# Designing a minibinder for a Magnetococcus response regulator receiver protein

The target is a response regulator receiver protein from Magnetococcus.

Target sequence: MNRVDEKQAILVVDDSPANIEIIKGTLVPEFTILATLNGNSAVKIAEAKQPDLILLDIMMPDMDGYEVCRRLKANDQTNRIPIIFTSAKNAIMDEAKGMMLGAVDYLIKPLEPKILKVRVQAQLHQQRQWRIREHQLLARIHELESTQRG

Starting binder: PPSITTTSALAILLALDEELAAARRRRRAAGDDDDDDDDDDYAALEYNLDRDDPYVTIYFPDGSHRRFRVQ

Structure prediction before any mutation:
């Protein structure tokens, strides 16, 4: 049973330690922050730790954010985790591509702390509402199955 | 518990990341296929900067972890 008062966990994927520090400073202490510097680790830690949301840099060496997103959305263990892309200012077409891959939002660097926090909170709120609705539906199905057995 | 600064924790993560990247390059150079999908190793930080007991956890590629109090 998930506890309602547990801190939600956000996975931050960015190959720049300076960006990690900015995001961490914006989101702590409200959230637990997991941080990785590359796409391969991001895929593995998302599977292992099941974060509630992923902030995902697009431009990384070796495995870029698009490939990370594709892998996460193709895997049943991770495909429901909301992904917000972060990108450099000059990447006009990146937003459309990110949304086609299943990202829920797209933020342009440099990240404004208040905007980052509001966008993260909005996605986590929406995810919580979907989980509550799902739980209520499953409980109602169980109740109906019990009465049907008569 | 041992103490660390967040700057030192990130420096360790960066070093671990460089080691992972080098290992992947060696495997690619030795193999004829992209087999980084079979890697189980990763490195990460976990910041839990609560109230009175702030800590950071370092996750090492060998599957171990260590917890530090933040200075």
């Amino acid at each position: 049973m998930n506890r309602v008062d547990e801190k939600q966990a956000i996975l931050v994927v960015d190959d720049s330690p300076a960006n990690i520090e900015i995001i961490k400073g914006t989101l702590v202490p409200e959230f637990t922050i997991l941080a990785t510097l590359n796409g391969n680790s991001a895929v593995k830690i998302a599977e292992a730790k099941q974060p509630d949301l992923i902030l995902l840099d697009i431009m990384m060496p070796d495995m870029d954010g698009y490939e990370v997103c594709r892998r996460l959305k193709a895997n049943d263990q991770t495909n429901r985790i909301p992904i917000i892309f972060t990108s450099a200012k000059n990447a006009i077409m990146d937003e459309a591509k990110g949304m086609m891959l299943g990202a829920v939002d797209y933020l342009i660097k440099p990240l404004e702390p208040k905007i980052l926090k509001v966008r993260v909170q909005a996605q986590l709120h929406q995810q919580r509402q979907w989980r509550i609705r799902e739980h209520q539906l499953l409980a109602r199905i169980h109740e109906l199955e019990s009465t049907q057995r008569g | 518990p041992p103490s660390i600064t967040t700057t030192s924790a990130l420096a360790i993560l960066l070093a671990l990341d460089e080691e992972l990247a080098a290992a992947r390059r060696r495997r690619r150079a030795a193999g004829d296929d992209d087999d980084d999908d079979d890697d189980d190793d990763y490195a990460a930080l976990e910041y839990n900067l609560d109230r009175d007991d702030p800590y950071v956890t370092i996750y090492f590629p060998d599957g171990s972890h260590r917890r530090f109090r933040v200075q």

All structures and binding effects described here are predicted by computer rather than measured in a laboratory.

## Leucine 45 to tryptophan, glutamate 46 to tryptophan, asparagine 48 to glutamate

In the binder's first strand, Leu45 makes a backbone hydrogen bond with target Ala35, Glu46 rests on Thr32 and Leu34, and Asn48 grazes Lys7 and Thr32. What do these replacements do?

They are predicted to diminish binding sharply, and no reliable bound structure emerges. Adjacent tryptophans may be too bulky for the paired strands.

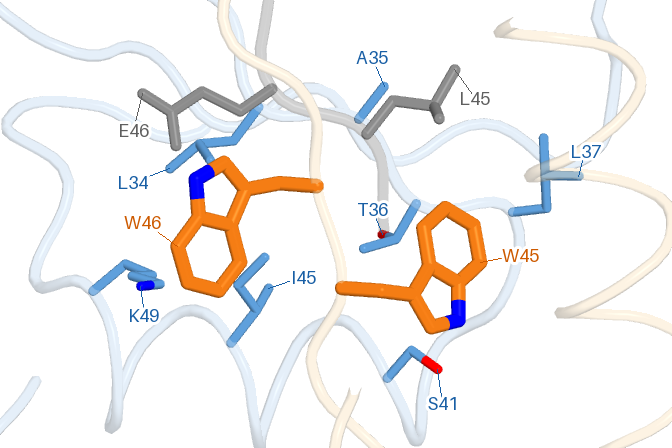
Leucine 45 and glutamate 46 to tryptophan, overlaid on the earlier pose near target Leu34 and Ala35, with old side chains gray, new ones orange and target residues blue. Each close-up shows one of several predicted models, with close polar atoms joined by dashes; some don't hold up in repeat predictions, and the text doesn't count them.

## Aspartate 40 to glutamate, aspartate 41 to alanine, leucine 45 to phenylalanine

In a binder loop, Asp40 brushes target Lys44, while Asp41 holds it by a salt bridge and a backbone hydrogen bond. Leu45 pairs with target Ala35. How does this design fare?

Predicted binding is greatly reduced. The model cannot place the binder with confidence, so the cause is unclear.

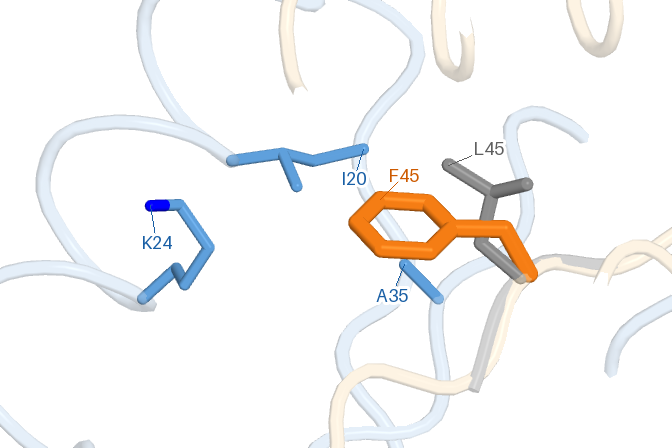
Leucine 45 to phenylalanine, with target Ile20, Lys24 and Ala35.

## Tyrosine 42 to glutamine, alanine 43 to leucine, alanine 44 to leucine

Binder Tyr42 lies against the target helix at Ser41, Lys44, Ile45 and Ala48. The backbone of Ala43 bonds to target Ser41, and Ala44 touches Ile45. What follows?

Predicted binding falls steeply. Gln42 does not reach target Ala48, the bond from position 43 switches to Thr36, and binder Asp41 loses its backbone bond to Lys44. Leu44 adds contacts with target Leu34, Ala35 and Lys49, but its bulk may displace the loop.

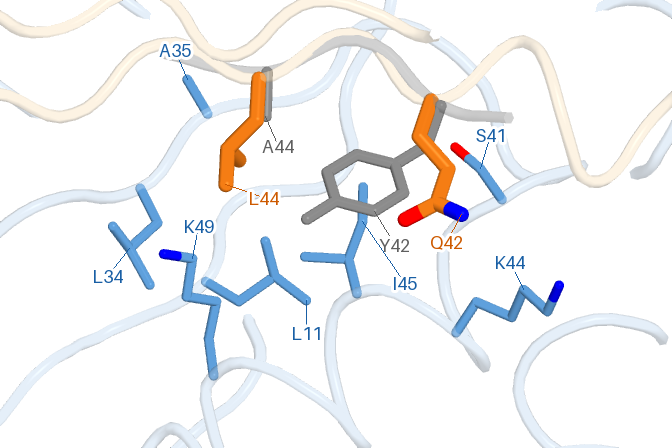
Tyrosine 42 to glutamine and alanine 44 to leucine, with target Leu34, Ser41, Lys44 and Ile45.

## Aspartate 36 to serine, glutamate 46 to aspartate

Binder Asp36, in the loop, has no lasting target contact, while Glu46 lies across target Thr32 and Leu34. Does the pair matter?

It is predicted to diminish binding greatly. Ser36 remains out of contact, and Asp46 keeps Leu34 but loses Thr32. Since the charge at 46 is preserved, lost reach is a plausible cause, though the loop replacement may contribute.

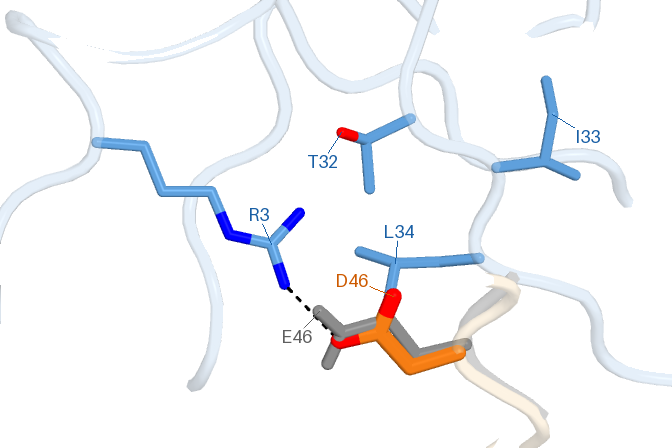
Glutamate 46 to aspartate, with target Thr32, Ile33 and Leu34.

## Leucine 13 to glutamine, leucine 14 to alanine, aspartate 36 to threonine

Leu13 and Leu14 of the binder's helix both press on target Leu37, and binder Asp36 has no stable partner. What is the effect?

Predicted binding is far weaker, with no dependable pose. A polar glutamine and a small alanine probably cover the hydrophobic Leu37 poorly.

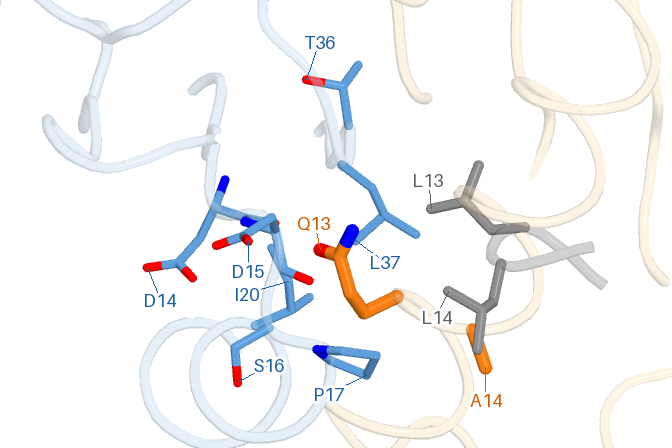
Leucine 13 to glutamine and leucine 14 to alanine, overlaid on the earlier pose near target Pro17 and Leu37.

## Aspartate 17 to methionine, arginine 24 to asparagine, glutamate 46 to tyrosine

Binder Asp17 touches target Leu37 and hydrogen-bonds to Asn38. Binder Arg24 rests on Asn40, near the like-charged Lys44, and Glu46 covers Thr32 and Leu34. How does binding respond?

The prediction is a large loss, and the binder's placement becomes uncertain. Methionine cannot reproduce aspartate's hydrogen bond, but with helix and strand altered together, no single cause stands out.

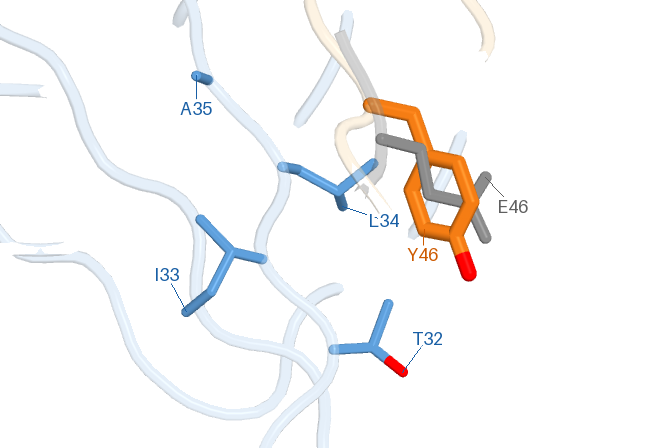
Glutamate 46 to tyrosine, overlaid on the earlier pose beside target Thr32 and Leu34.

## Aspartate 39 to glutamate, aspartate 41 to serine, leucine 45 to lysine

Binder Asp39 and Asp41 make backbone hydrogen bonds to target Lys44, Asp41 adds a salt bridge, and Leu45 pairs with Ala35. What happens?

Predicted binding is much reduced, and no trustworthy complex forms. Every design replacing binder Leu45 has fared this way, hinting that its side chain supports the strand pairing, although it is never replaced alone.

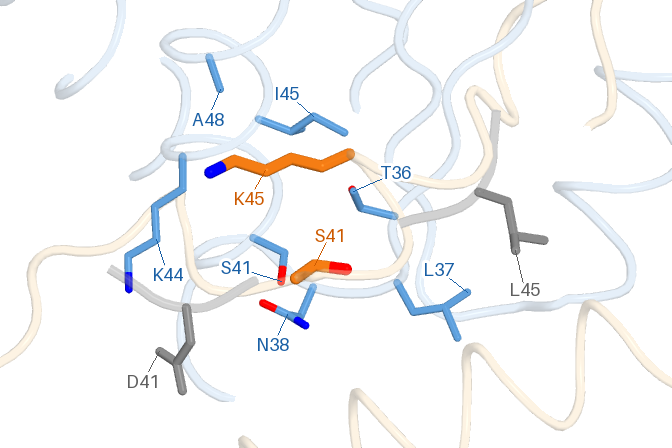
Leucine 45 to lysine and aspartate 41 to serine, overlaid on the earlier pose near target Leu37, Ser41 and Lys44.

## Threonine 6 to glutamate, leucine 14 to methionine

On the binder's helix, Thr6 hydrogen-bonds to target Lys24, and Leu14 touches Leu37. How does this pair compare with the start?

It is predicted to boost binding, and both replacements enter the running best. Glu6 forms a salt bridge with target Lys24, despite the nearby negative Glu21. Flexible Met14 keeps Leu37 and also reaches Pro17, while binder Ala43 gains a backbone bond to Thr36. Charge pairing and broader hydrophobic cover may both help.

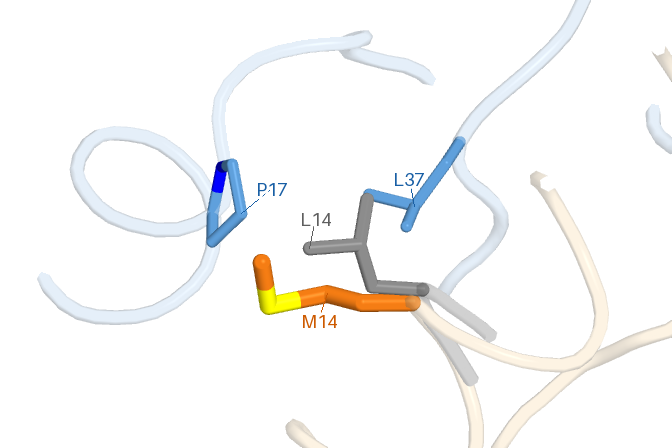
Leucine 14 to methionine, with target Pro17 and Leu37.

## Glutamate 6 to valine, aspartate 37 to serine

Binder Glu6 pairs with target Lys24 close to Glu21, and binder Asp37 only skims Lys44. What do these replacements bring?

Predicted binding is reduced. Val6 hardly meets Glu21 or Lys24, and Ser37 has no lasting contact. The salt bridge seems worth more than relief from Glu21's repulsion, though the replacements are not separated.

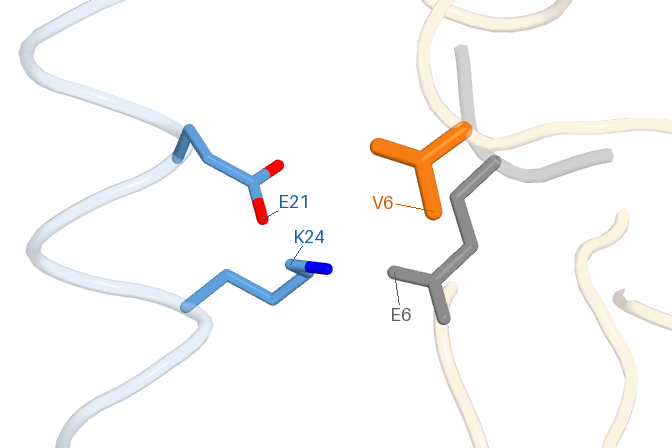
Glutamate 6 to valine, with target Glu21 and Lys24.

## Leucine 13 to phenylalanine, aspartate 39 to alanine

Binder Leu13 sits on target Leu37, and Asp39 now just grazes Lys44. Where does this design land?

It is predicted to diminish binding. Phe13 adds target Thr36 and Ala39 makes no stable contact. Meanwhile, binder Leu10 leaves Pro17, and Ala43 loses its bonds to Thr36 and Ser41. The ring may push neighboring parts of the binder away.

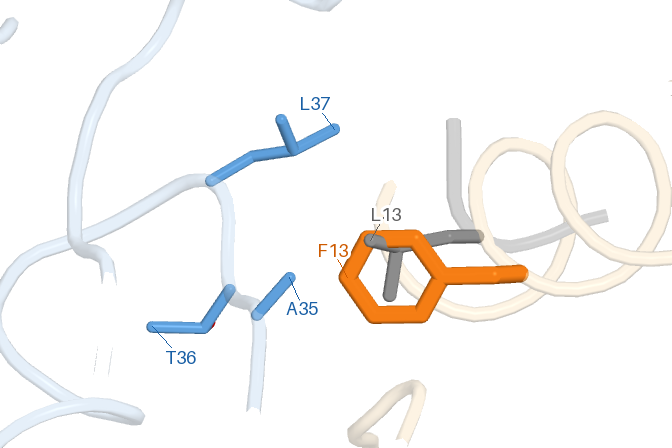
Leucine 13 to phenylalanine, with target Ala35, Thr36 and Leu37.

## Leucine 10 to methionine, aspartate 41 to asparagine, arginine 66 to glutamine

Binder Leu10 touches target Pro17 and Glu21. Asp41 has its salt bridge and backbone bond to Lys44, and Arg66, in the third strand, has no steady partner. What is the result?

Predicted binding is improved, and all three replacements join the running best. Met10 lies on target Pro17 and Ile20, plausibly a better match for a nonpolar side chain. Asn41 keeps only the backbone bond, so that salt bridge appears dispensable. Gln66 stays out of contact, and the credit cannot be divided.

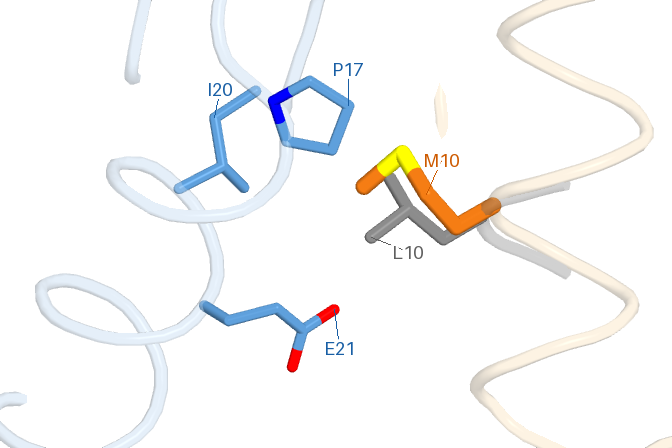
Leucine 10 to methionine, with target Pro17, Ile20 and Glu21.

## Aspartate 17 to threonine, asparagine 48 to aspartate

Binder Asp17 touches target Leu37 and hydrogen-bonds to Asn38, while Asn48 now rests on Thr32 and bonds to it. How does the design compare?

Predicted binding is essentially unchanged, so the running best stands. Thr17 lies against Leu37 and Asn38 without the hydrogen bond, and Asp48 trades Thr32 for a salt bridge with target Lys7. The new contacts may roughly repay the old.

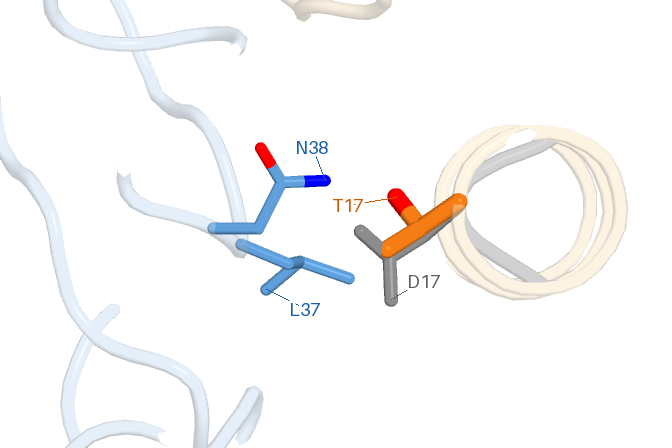
Aspartate 17 to threonine, with target Leu37 and Asn38.

## Aspartate 17 to threonine, tyrosine 42 to arginine

Binder Asp17 meets target Leu37 and Asn38, and Tyr42 spans Ser41, Lys44, Ile45 and Ala48. What does this combination do?

It leaves predicted binding about level and is not carried forward. Thr17 behaves as before, and Arg42 keeps all but Ala48. Binder Met10 gains target Leu37, but Asn41 loses its bond to Lys44, and Arg24 loses Asn40 and a salt bridge it had formed with Asp62. Arginine's long stem may partly stand in for the ring.

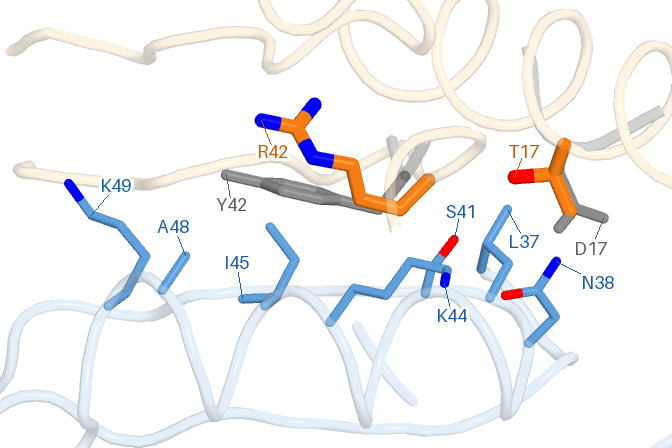
Tyrosine 42 to arginine and aspartate 17 to threonine, with target Leu37, Asn38, Lys44 and Ile45.

## Tyrosine 42 to arginine, asparagine 48 to aspartate, tyrosine 55 to threonine

Binder Tyr42 covers the target helix from Ser41 to Ala48, Asn48 bonds to Thr32, and Tyr55, in the second strand, makes no lasting contact. What happens here?

Predicted binding declines. Arg42 again misses target Ala48, and Asp48 pairs with Lys7. Binder Glu46 gains a salt bridge with Lys49, while Ala43 loses its Thr36 bond. Arg42 and Asp48 were each tolerated in other designs, so either they combine poorly or Thr55, still out of contact, unsettles the binder's fold.

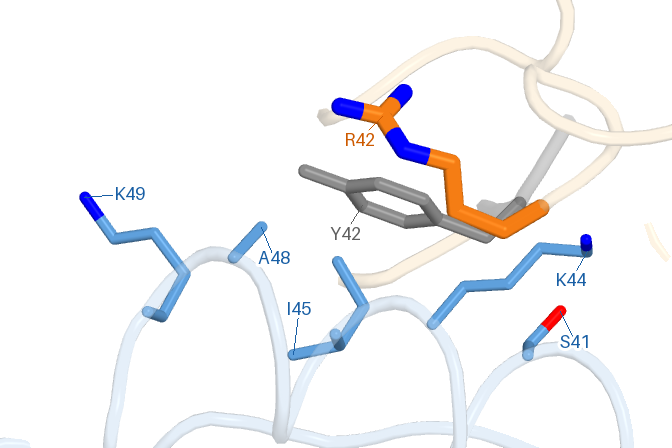
Tyrosine 42 to arginine, with target Ser41, Lys44, Ile45 and Ala48.

## Leucine 13 to histidine, glutamate 46 to glutamine, leucine 49 to glutamate

Binder Leu13 touches target Leu37, Glu46 covers Thr32 and Leu34, and Leu49, just beyond the strand, rests on Val28. How do these replacements fare?

They are predicted to diminish binding severely. His13 and Gln46 keep the same partners, but Glu49 leaves target Val28 for Pro29 and a backbone bond to Lys7. Binder Met10 loses Ile20, Asp17 loses Leu37, and Arg24 loses Asp62. Polar side chains probably suit the leucines' hydrophobic sites poorly.

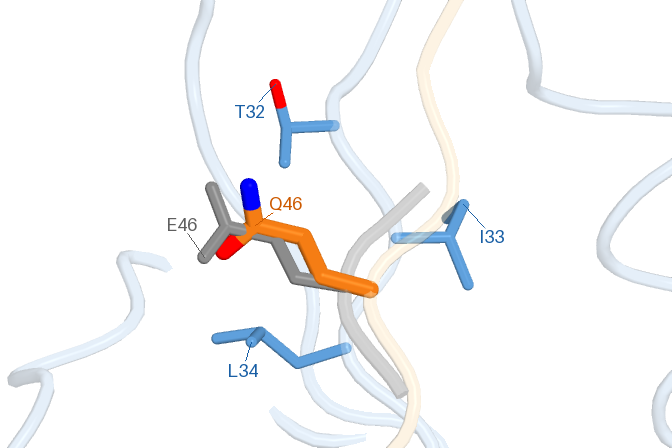
Glutamate 46 to glutamine, with target Thr32, Ile33 and Leu34.

## Tyrosine 42 to glutamine, asparagine 48 to aspartate, tyrosine 59 to histidine

Binder Tyr42 lies along the target helix, Asn48 bonds to Thr32, and Tyr59, in the second strand, rests on Lys49 and hydrogen-bonds to it. What is the outcome?

Predicted binding drops heavily. Gln42 misses target Ala48, Asp48 turns to Lys7, and His59 touches Lys49 without the hydrogen bond. Binder Arg24, Asn41 and Ala43 also lose polar links. Since Asp48 was tolerated earlier, the tyrosine replacements are the likelier causes.

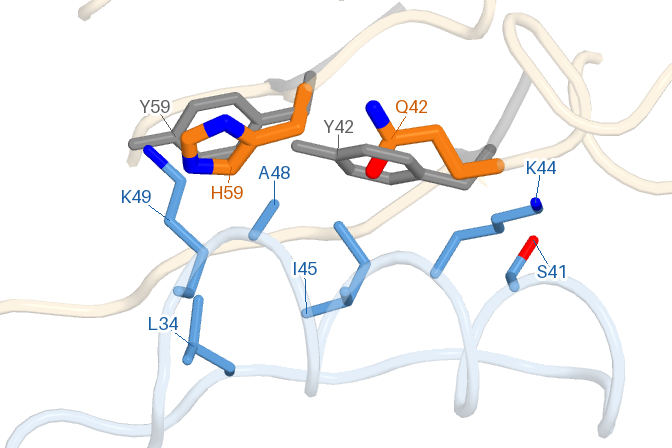
Tyrosine 42 to glutamine and tyrosine 59 to histidine, with target Ile45, Ala48 and Lys49.

## Glutamate 6 to lysine, arginine 24 to glutamate

Binder Glu6 pairs with target Lys24 near Glu21, while binder Arg24 touches Asn40 and pairs with Asp62. What does reversing both charges do?

Predicted binding is greatly reduced. Binder Lys6 faces the like-charged target Lys24, Glu24 finds no stable partner, and Asn48 loses its bond to Thr32. The original charges apparently complement the target, though their separate contributions are unknown.

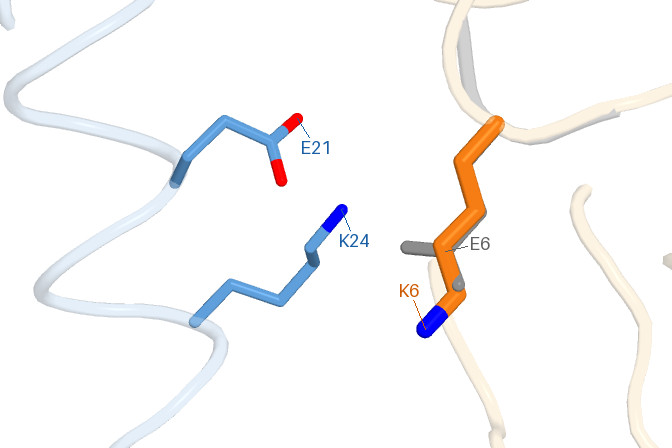
Glutamate 6 to lysine, with target Glu21 and Lys24.

## The best design and what the target wants

The best design carries threonine 6 to glutamate, leucines 10 and 14 to methionine, aspartate 41 to asparagine and arginine 66 to glutamine. Its predicted binding is far better than the start's, and its interface is confidently modelled.

Final binder: PPSITETSAMAILMALDEELAAARRRRRAAGDDDDDDDDDNYAALEYNLDRDDPYVTIYFPDGSHQRFRVQ

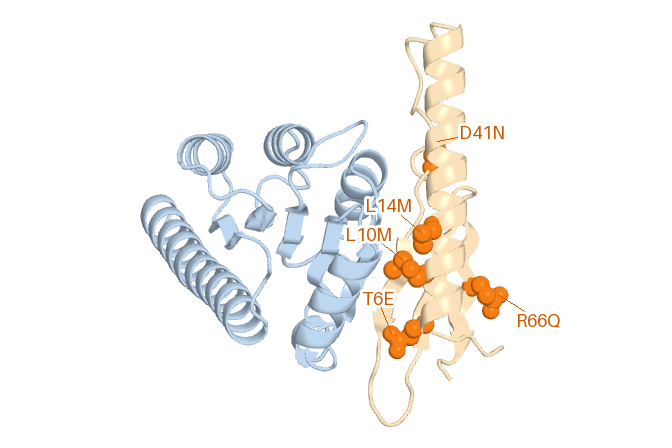
The whole final complex, with the target pale blue, the binder pale orange and side chains that differ from the start as orange spheres.

On the binder's helix, the predictions favor nonpolar, nonaromatic side chains over target Pro17, Ile20 and Leu37: methionine at 10 and 14, and leucine at 13. They also favor flanking charges, with Glu6 facing target Lys24 and Arg24 facing Asp62.

Along the binder's first strand, they favor keeping Leu45 and Tyr47, whose backbones pair with target Ala35 and Ile33, along with a small Ala44 and a full-length Glu46. Nearby, binder Leu49 covers target Val28, Asp50 pairs with Lys7, and Tyr42 and Tyr59 hold the helix running from Ser41 to Lys49. There appears to be some freedom for threonine at binder position 17, asparagine at 41, aspartate at 48 and, in some combinations, arginine at 42.

The predictions argue against bulkier residues at binder positions 44 to 46, polar residues at 13 or 49, glutamine at 42 and reversed helix charges. Because every design combines replacements, these preferences are inferences rather than isolated effects.